Biochemist: The target is a Clp protease N-terminal domain-containing protein from Actinocrinis sp., possibly just one domain of it, and the binder is a nanobody.

Target sequence: MSASEEARTLRHDYLGTEHFLLALIRDDQSTAGRMLNALGIAPATVRRDIEQAVPAGNVAETSGHLPFAPAAKQVLELTLREAARLNSPYIGSGHVLLGLVREGHGPGARVLSALGVDLARARNAERLVREGDGGQPQA

Starting design: QVQLQESGGGLVQAGGSLRLSCAASGSSITLAQVGWYRQAPGKQRELVAVILIELGVGADSVKGRFTISRDNAKNTVYLQMDSLRPEDTAVYYCNARPEVFSDDSYWGQGTQVTVSS

The two are predicted to dock like this:
């Protein structure tokens, strides 16, 4: 699953924070999916709210790389900072979700904020998932 | 089957530069995440720099000195290391993931970088 696939489905010619969030909600077994579950947030609610906030485009089929919106570039930078803060040996979906929340301005962050997610809650959810209190097998 | 091969390590004086390469072979290399990690003896492996899709960022410990880049035509990711210090001495590994969100990843064998004072 990828953010590019989500952007193409919506007929957009860019990669935005909304597409990152749509990609994250597709796998409820990923770290990000389990964080959203711990926060009480249903994937269908996120998809509905994104589609209401960000209209579908009308761009013809694109191939290759889509340019990043500025907020999406920021999300990726903050993803790296969150992974570093946690001394993570890799970059995973949970760090992307933290980066989305920390970024704060793009459509992805605004949808999460409207659903009651702030950075403190998201970081707490990450800690709970990492510590394994949800019971899903790790690796 | 993806295989990663690091190259470009070696002995260099402090203040010098090296460029590491991570060449991928096997299946498709359209990888959403490629990163460089390093491990000094007795230390934990740490992230040095990563490229997510087309955006490269270095860790704070190497900020401003190391630059990650990719050449998709050669299926290769590079780590340009400038202003090297003795504390940069480590085995450098590349790691690649086919998707940013994937738990599946591939590690290279590592290349030794030694920075003499």
């Amino acid at each position: 699953m990828s953010a590019s696939e989500e952007a193409r489905t919506l007929r957009h010619d860019y990669l935005g924070t909304e597409h990152f969030l749509l990609a994250l909600i597709r796998d409820d077994q990923s770290t990000a999916g389990r964080m959203l579950n711990a926060l009480g947030i249903a994937p269908a609610t996120v998809r509905r709210d994104i589609e209401q906030a960000v209209p579908a485009g009308n761009v013809a089929e694109t191939s290759g790389h889509l340019p990043f919106a500025p907020a999406a570039k920021q999300v990726l930078e903050l993803t790296l900072r969150e992974a570093a803060r946690l001394n993570s040996p890799y970059i995973g979906s949970g760090h992307v979700l933290l980066g989305l929340v920390r970024e704060g301005h793009g459509p992805g962050a605004r949808v999460l904020s409207a659903l009651g997610v702030d950075l403190a809650r998201a970081r707490n959810a990450e800690r709970l998932v990492r510590e394994g209190d949800g019971g899903q097998p790790q690796a | 089957q993806v295989q990663l091969q690091e190259s470009g390590g070696g002995l260099v004086q402090a203040g010098g530069s090296l460029r590491l390469s991570c060449a991928a072979s096997g299946s498709s290399i359209t990888l959403a995440q490629v990163g460089w990690y390093r491990q000094a003896p007795g230390k934990q492996r740490e992230l040095v720099a990563v490229i997510l899709i087309e955006l490269g960022v270095g860790a704070d410990s190497v900020k401003g000195r190391f630059t990650i880049s990719r050449d998709n035509a050669k299926n290769t990711v590079y780590l340009q290391m400038d202003s090297l210090r003795p504390e940069d001495t480590a085995v450098y590994y590349c790691n690649a993931r086919p998707e940013v969100f994937s738990d599946d990843s591939y590690w290279g064998q590592g290349t030794q970088v030694t920075v003499s004072s």

How does the design sit?

Structural biologist: Every structure and outcome here comes from a computer model, with no binding measured. Numbering runs sequentially along each chain. The nanobody's CDR2 lies across the target's H65, F68 and a helix bearing K73, L76, E77 and L80. Its Q33, Y37, L47 and R97 meet the target loop P89 to I91, while its F101 reaches A23, L24, S93 and V96. Each step makes a substitution in the template, meaning the best design so far.

Biochemist: Does L55T, in CDR2, weaken binding?

Structural biologist: No, predicted binding looks about the same, so the template stays. Leucine touches the target's F68, K73 and L76. Threonine lets go of K73 but keeps the other two, suggesting that a smaller branched side chain can cover what matters here.

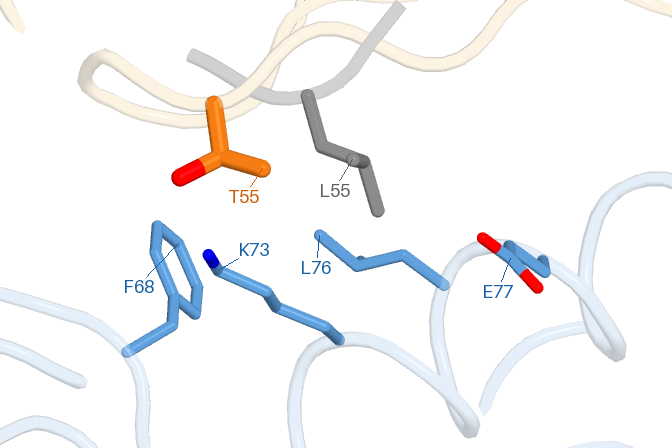
L55T near the target's F68, K73, L76 and E77, with the old side chain gray, the new one orange and target residues blue. Each close-up shows one of several predicted models, with close polar atoms joined by dashes; a bond that most other predictions lack is treated as absent in the text.

Biochemist: Is L52F, also in CDR2, likely to make the binder stickier toward the target?

Structural biologist: Yes, it is predicted to be stickier, and it becomes the template. Leucine rests against the target's L76, whereas phenylalanine reaches I91 as well. The broad ring plausibly bridges the nonpolar surfaces of the helix and the loop.

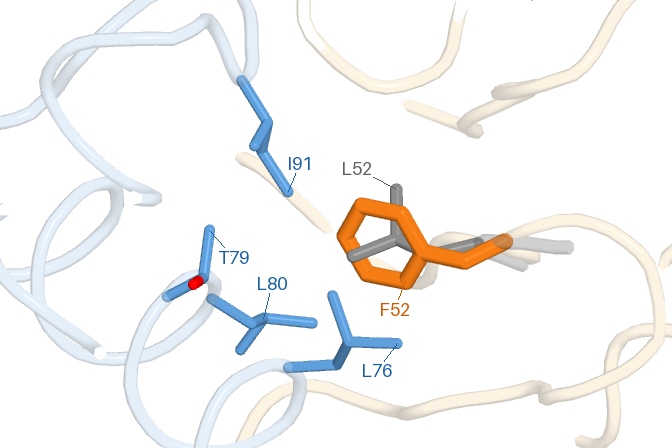
L52F with the target's L76, T79, L80 and I91.

Biochemist: Would you keep the Q33Y variant, in CDR1, or drop it?

Structural biologist: Drop it; predicted binding suffers. Glutamine and tyrosine both lean on the target's I91, so the extra bulk finds no new partner. The contacts don't explain the decline.

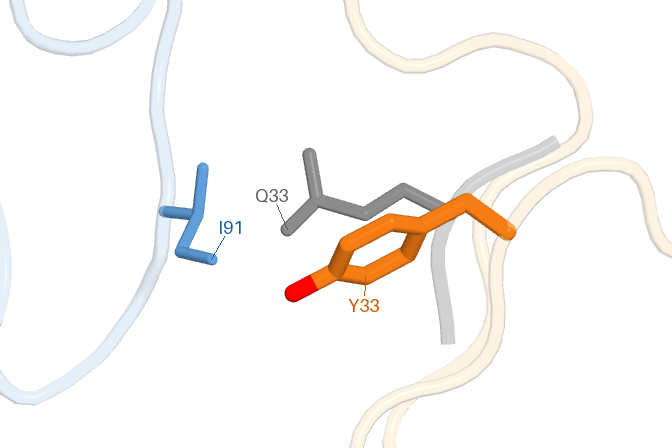
Q33Y beside the target's I91.

Biochemist: With L55P in CDR2, does the binder become less sticky toward the target?

Structural biologist: Yes, far less sticky in the model. Leucine's contacts with the target's F68, K73 and L76 vanish, and proline holds nothing steadily. The binder's I53 also leaves the target's H65. Proline restricts the backbone and may bend CDR2 away, a cost that new contacts in CDR1 and CDR3 apparently cannot repay.

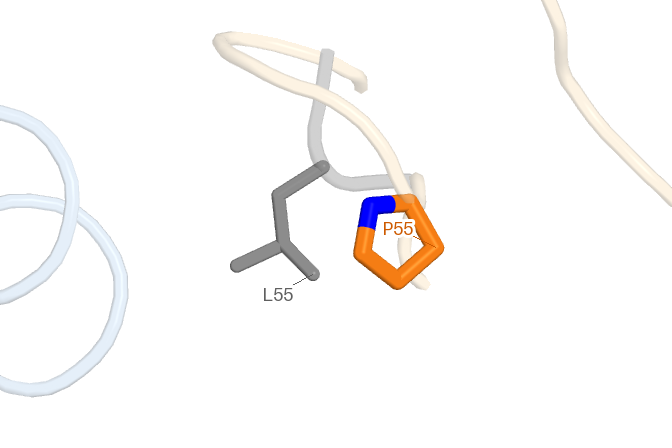
L55P, with the old binder laid onto the new pose and no target residue close enough to draw.

Biochemist: Is the E99L variant, in CDR3, worth pursuing for binding?

Structural biologist: No, it is predicted to bind far worse. Glutamate only grazes the target's M1, and leucine settles against it. Elsewhere, though, the binder's V50 loses the target's L80, and its D60 loses a salt bridge to R81. This position may need a polar group more than a greasy contact.

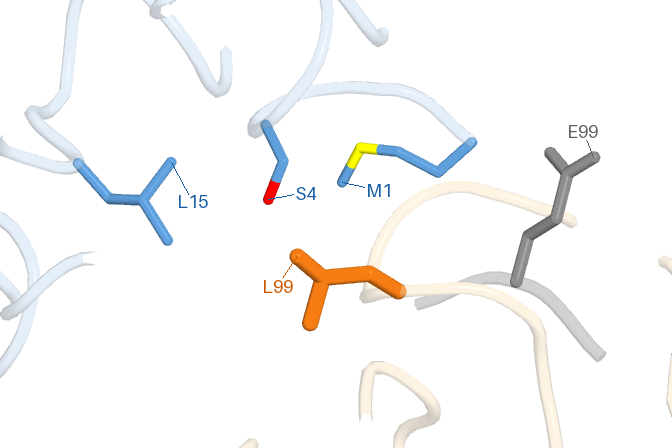
E99L with the target's M1, S4 and L15.

Biochemist: Does F52I, in CDR2, weaken binding?

Structural biologist: Yes, the model says it does. Isoleucine keeps the target's L76 but gives up I91, much like the original leucine. That supports the idea that the ring's reach is useful.

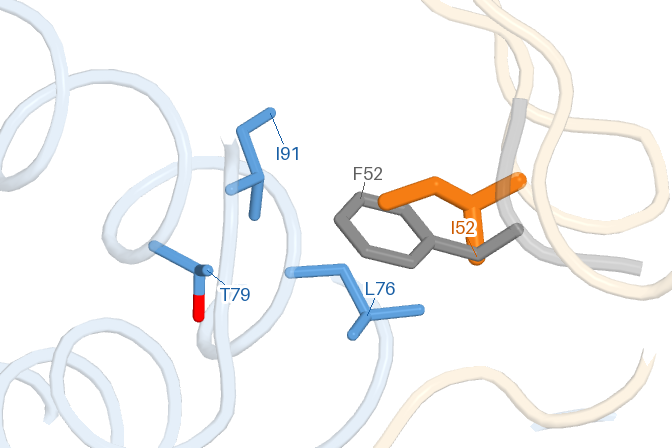
F52I with the target's L76, T79 and I91.

Biochemist: Is L55G, in CDR2, likely to make the binder stickier?

Structural biologist: No, it is expected to be much less sticky. Glycine has no side chain to hold the target's F68, K73 or L76, and the binder's Q33 and V50 slip off I91 too. Lost nonpolar contact and a floppier loop could both contribute.

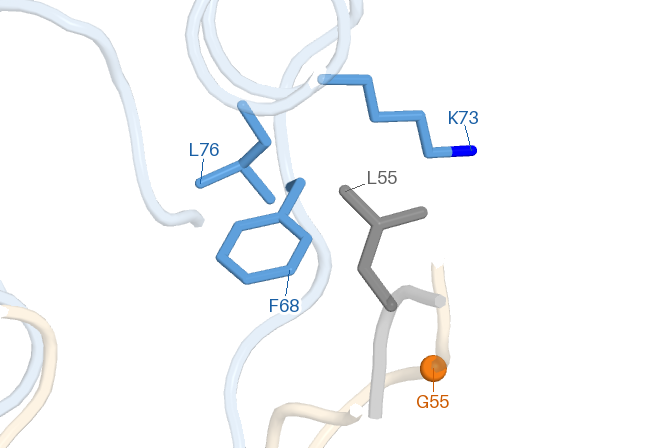
L55G with the target's F68, K73 and L76.

Biochemist: Would you keep or drop V50F, in CDR2?

Structural biologist: Drop it; modelled binding declines. Valine touches the target's L80 and I91, and phenylalanine adds L76. But the binder's F52 now meets F20 and F68, while its Q33 loses I91. Perhaps a second ring crowds its neighbours, so that added contacts make a poorer fit.

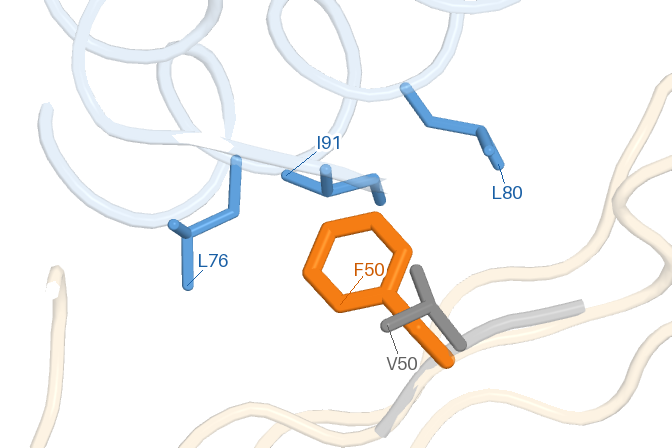
V50F with the target's L76, L80 and I91.

Biochemist: With E99D in CDR3, does the binder become less sticky?

Structural biologist: No, it is predicted to become stickier, and the template now carries L52F and E99D. Where glutamate brushes the target's M1, aspartate hydrogen-bonds to the backbone and side chain of S2. The shorter arm seems to place the same charge better, with bonds leucine's side chain cannot make. The pose also shifts, moving the hydrogen bond of the binder's Y37 from the target's I91 to P89, so the gain may not be purely local.

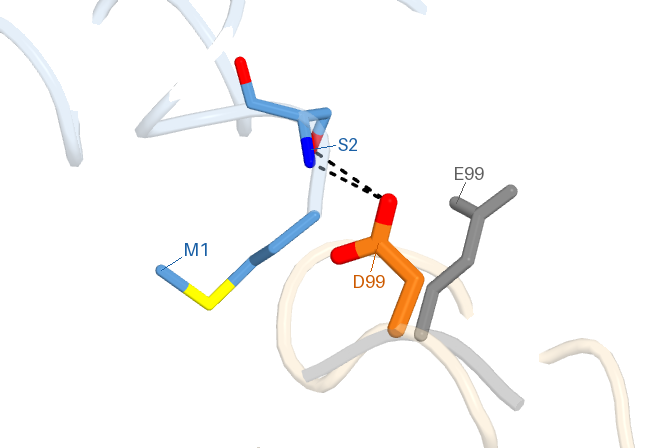
E99D with the target's M1 and S2.

Biochemist: Is the F52M variant, in CDR2, worth pursuing for binding?

Structural biologist: No, computed binding is worse. In this template the ring touches the target's L76, T79, L80 and I91. Methionine keeps all but I91, which the binder's V50 picks up. A flexible chain seems a poor stand-in for a rigid, flat ring.

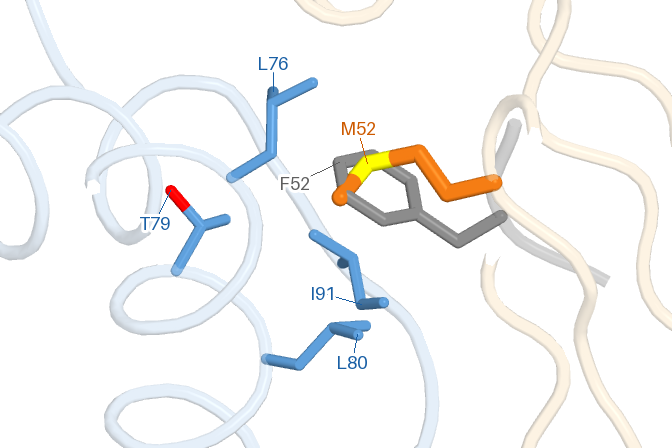
F52M with the target's L76, T79, L80 and I91.

Biochemist: Does S105Q, in CDR3, weaken binding?

Structural biologist: Yes, it does in the prediction. Serine skims the target's terminal A139, and glutamine only skims Q138 and A139. The binder's F52 loses the target's T79, but these small changes offer no clear explanation.

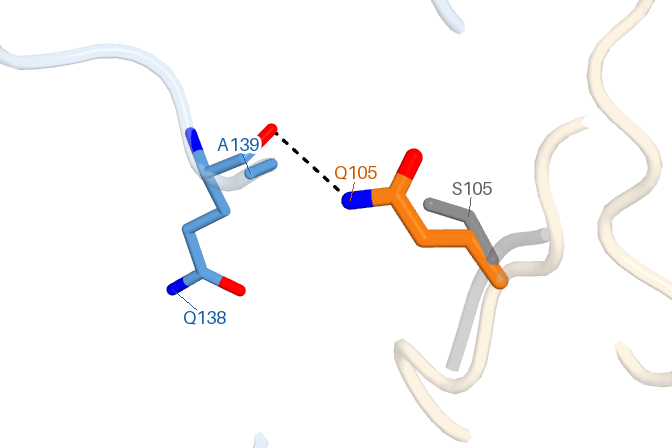
S105Q near the target's Q138 and A139.

Biochemist: Is F101E, in CDR3, likely to make the binder stickier?

Structural biologist: No, the model makes it far less sticky. Phenylalanine nestles among the target's M1, A3, F20, A23, L24 and V96, whereas glutamate makes only glancing contact with S2, A23 and L24. The pose shifts, and the binder's F52 loses T79 and L80. Burying a charge in such a nonpolar pocket is costly, so this substitution probably removes an anchor.

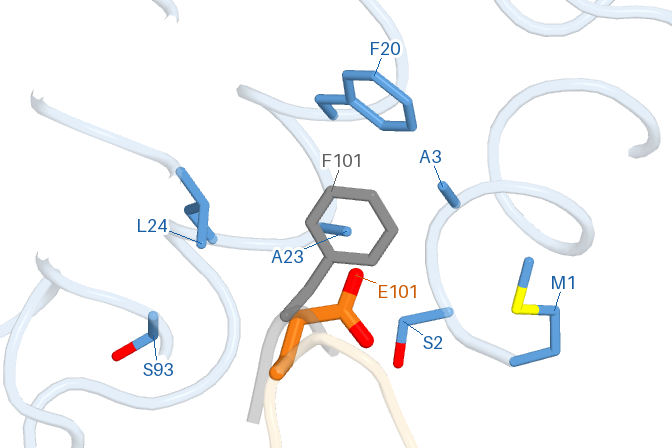
F101E with the target's M1, S2, A3, F20, A23, L24 and S93.

Biochemist: Would you keep the R97K variant, in CDR3, or drop it?

Structural biologist: Keep it; predicted binding improves greatly, and it joins L52F and E99D in the template. Arginine lies against the target's Y90, while lysine hydrogen-bonds to the backbone of I91. The pose shifts, and the binder's Y37 regains both Y90 and its own bond to I91. Lysine's compact tip may fit this loop better than arginine's broad one.

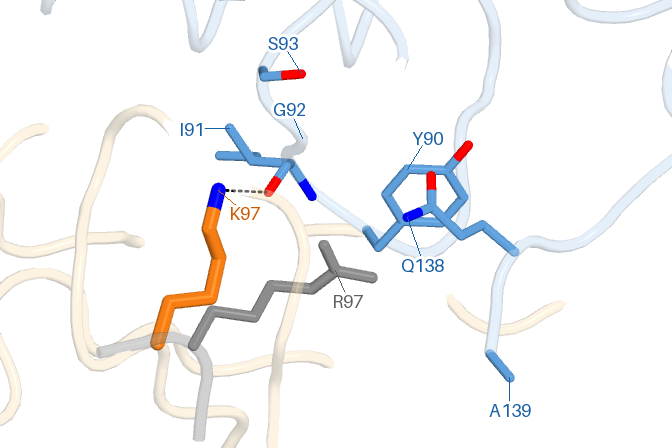
R97K with the target's Y90, I91, G92, S93, Q138 and A139.

Biochemist: With D103L in CDR3, does the binder become less sticky?

Structural biologist: Yes, it is predicted to be much less sticky. Aspartate hydrogen-bonds to the backbone of the target's T31 and S93, and to the S93 side chain. Leucine cannot, and lies against the tail, P137 to A139, instead. The binder's Q33 and Y37 also lose their bonds to I91, so aspartate seems to steady a wider polar network.

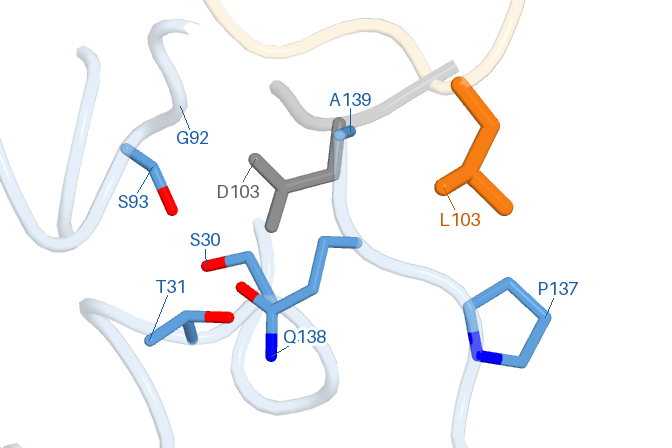
D103L with the target's S30, T31, G92, S93 and P137 to A139.

Biochemist: Is the K97N variant, in CDR3, worth pursuing for binding?

Structural biologist: No, it binds far worse in the model. Lysine's hydrogen bond to the target's I91 backbone gives way to a faint touch. Asparagine is shorter and uncharged, and arginine also lacks that bond, so lysine's particular length and tip probably matter.

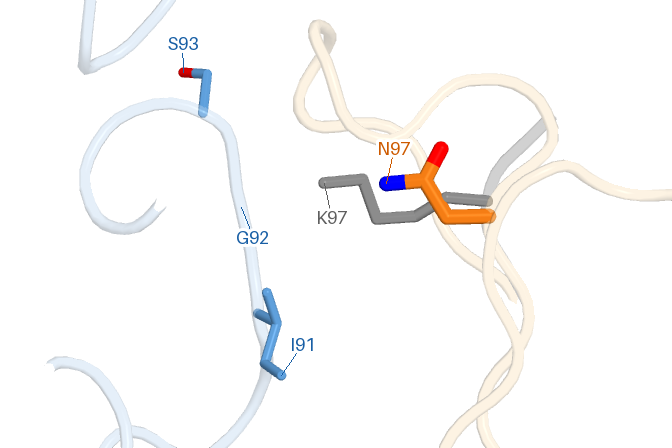
K97N with the target's I91, G92 and S93.

Biochemist: Does F52Y, in CDR2, weaken binding?

Structural biologist: No, computed binding is roughly unchanged, and phenylalanine stays. Here it touches the target's L76 and T79, while tyrosine keeps only L76. Neither ring reaches I91 in this pose, so aromatic shape may count for more than that particular contact.

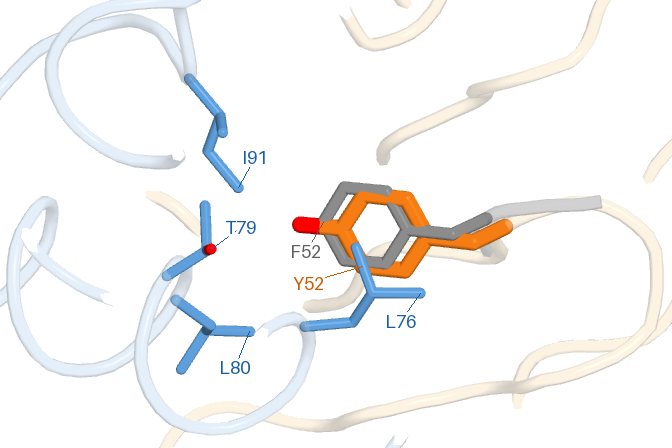
F52Y with the target's L76, T79, L80 and I91.

Biochemist: Is L55D, in CDR2, likely to make the binder stickier?

Structural biologist: No, it is expected to be less sticky. Leucine touches the target's K73 and L76, while aspartate meets only F68 and forms no salt bridge with K73. Like proline and glycine, and unlike threonine, it loses L76, which looks like the important partner.

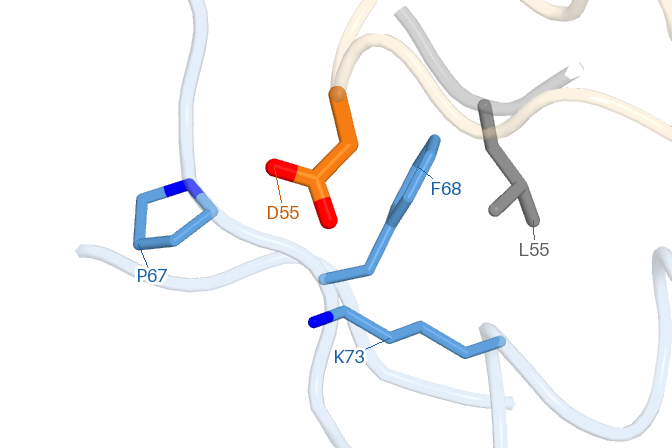
L55D, with the old binder laid onto the new pose, near the target's P67, F68 and K73.

Biochemist: Which design comes out best overall?

Structural biologist: The one carrying L52F, R97K and E99D. It is predicted to bind far better than the start, with a confidently modelled interface.

Final design: QVQLQESGGGLVQAGGSLRLSCAASGSSITLAQVGWYRQAPGKQRELVAVIFIELGVGADSVKGRFTISRDNAKNTVYLQMDSLRPEDTAVYYCNAKPDVFSDDSYWGQGTQVTVSS

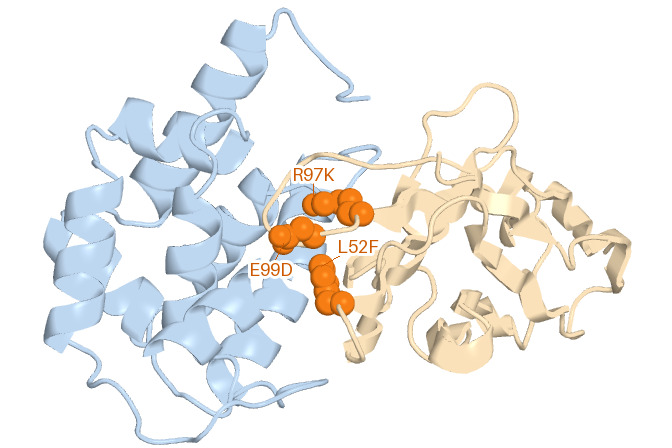
The whole final complex, with the target pale blue, the binder pale orange and side chains that differ from the start as orange spheres.

Biochemist: So what does this target want from a binder?

Structural biologist: The predictions favor nonpolar anchors flanked by well-placed hydrogen bonds. The binder's F101 fills the target's pocket around F20, A23, L24 and V96. Along the target's L76 to L80, the binder does best with an aromatic ring at 52, a small valine at 50, and leucine or threonine at 55. Its K97, Q33 and Y37 bond to the target's I91 backbone, D99 to S2, and D103 to T31 and S93.

The predictions argue against a negative charge at binder positions 55 or 101, proline or glycine at 55, leucine at 99 or 103, and arginine or asparagine in place of K97. They also discourage the bulkier side chains tried at 33, 50 and 105, where extra size brings no better fit.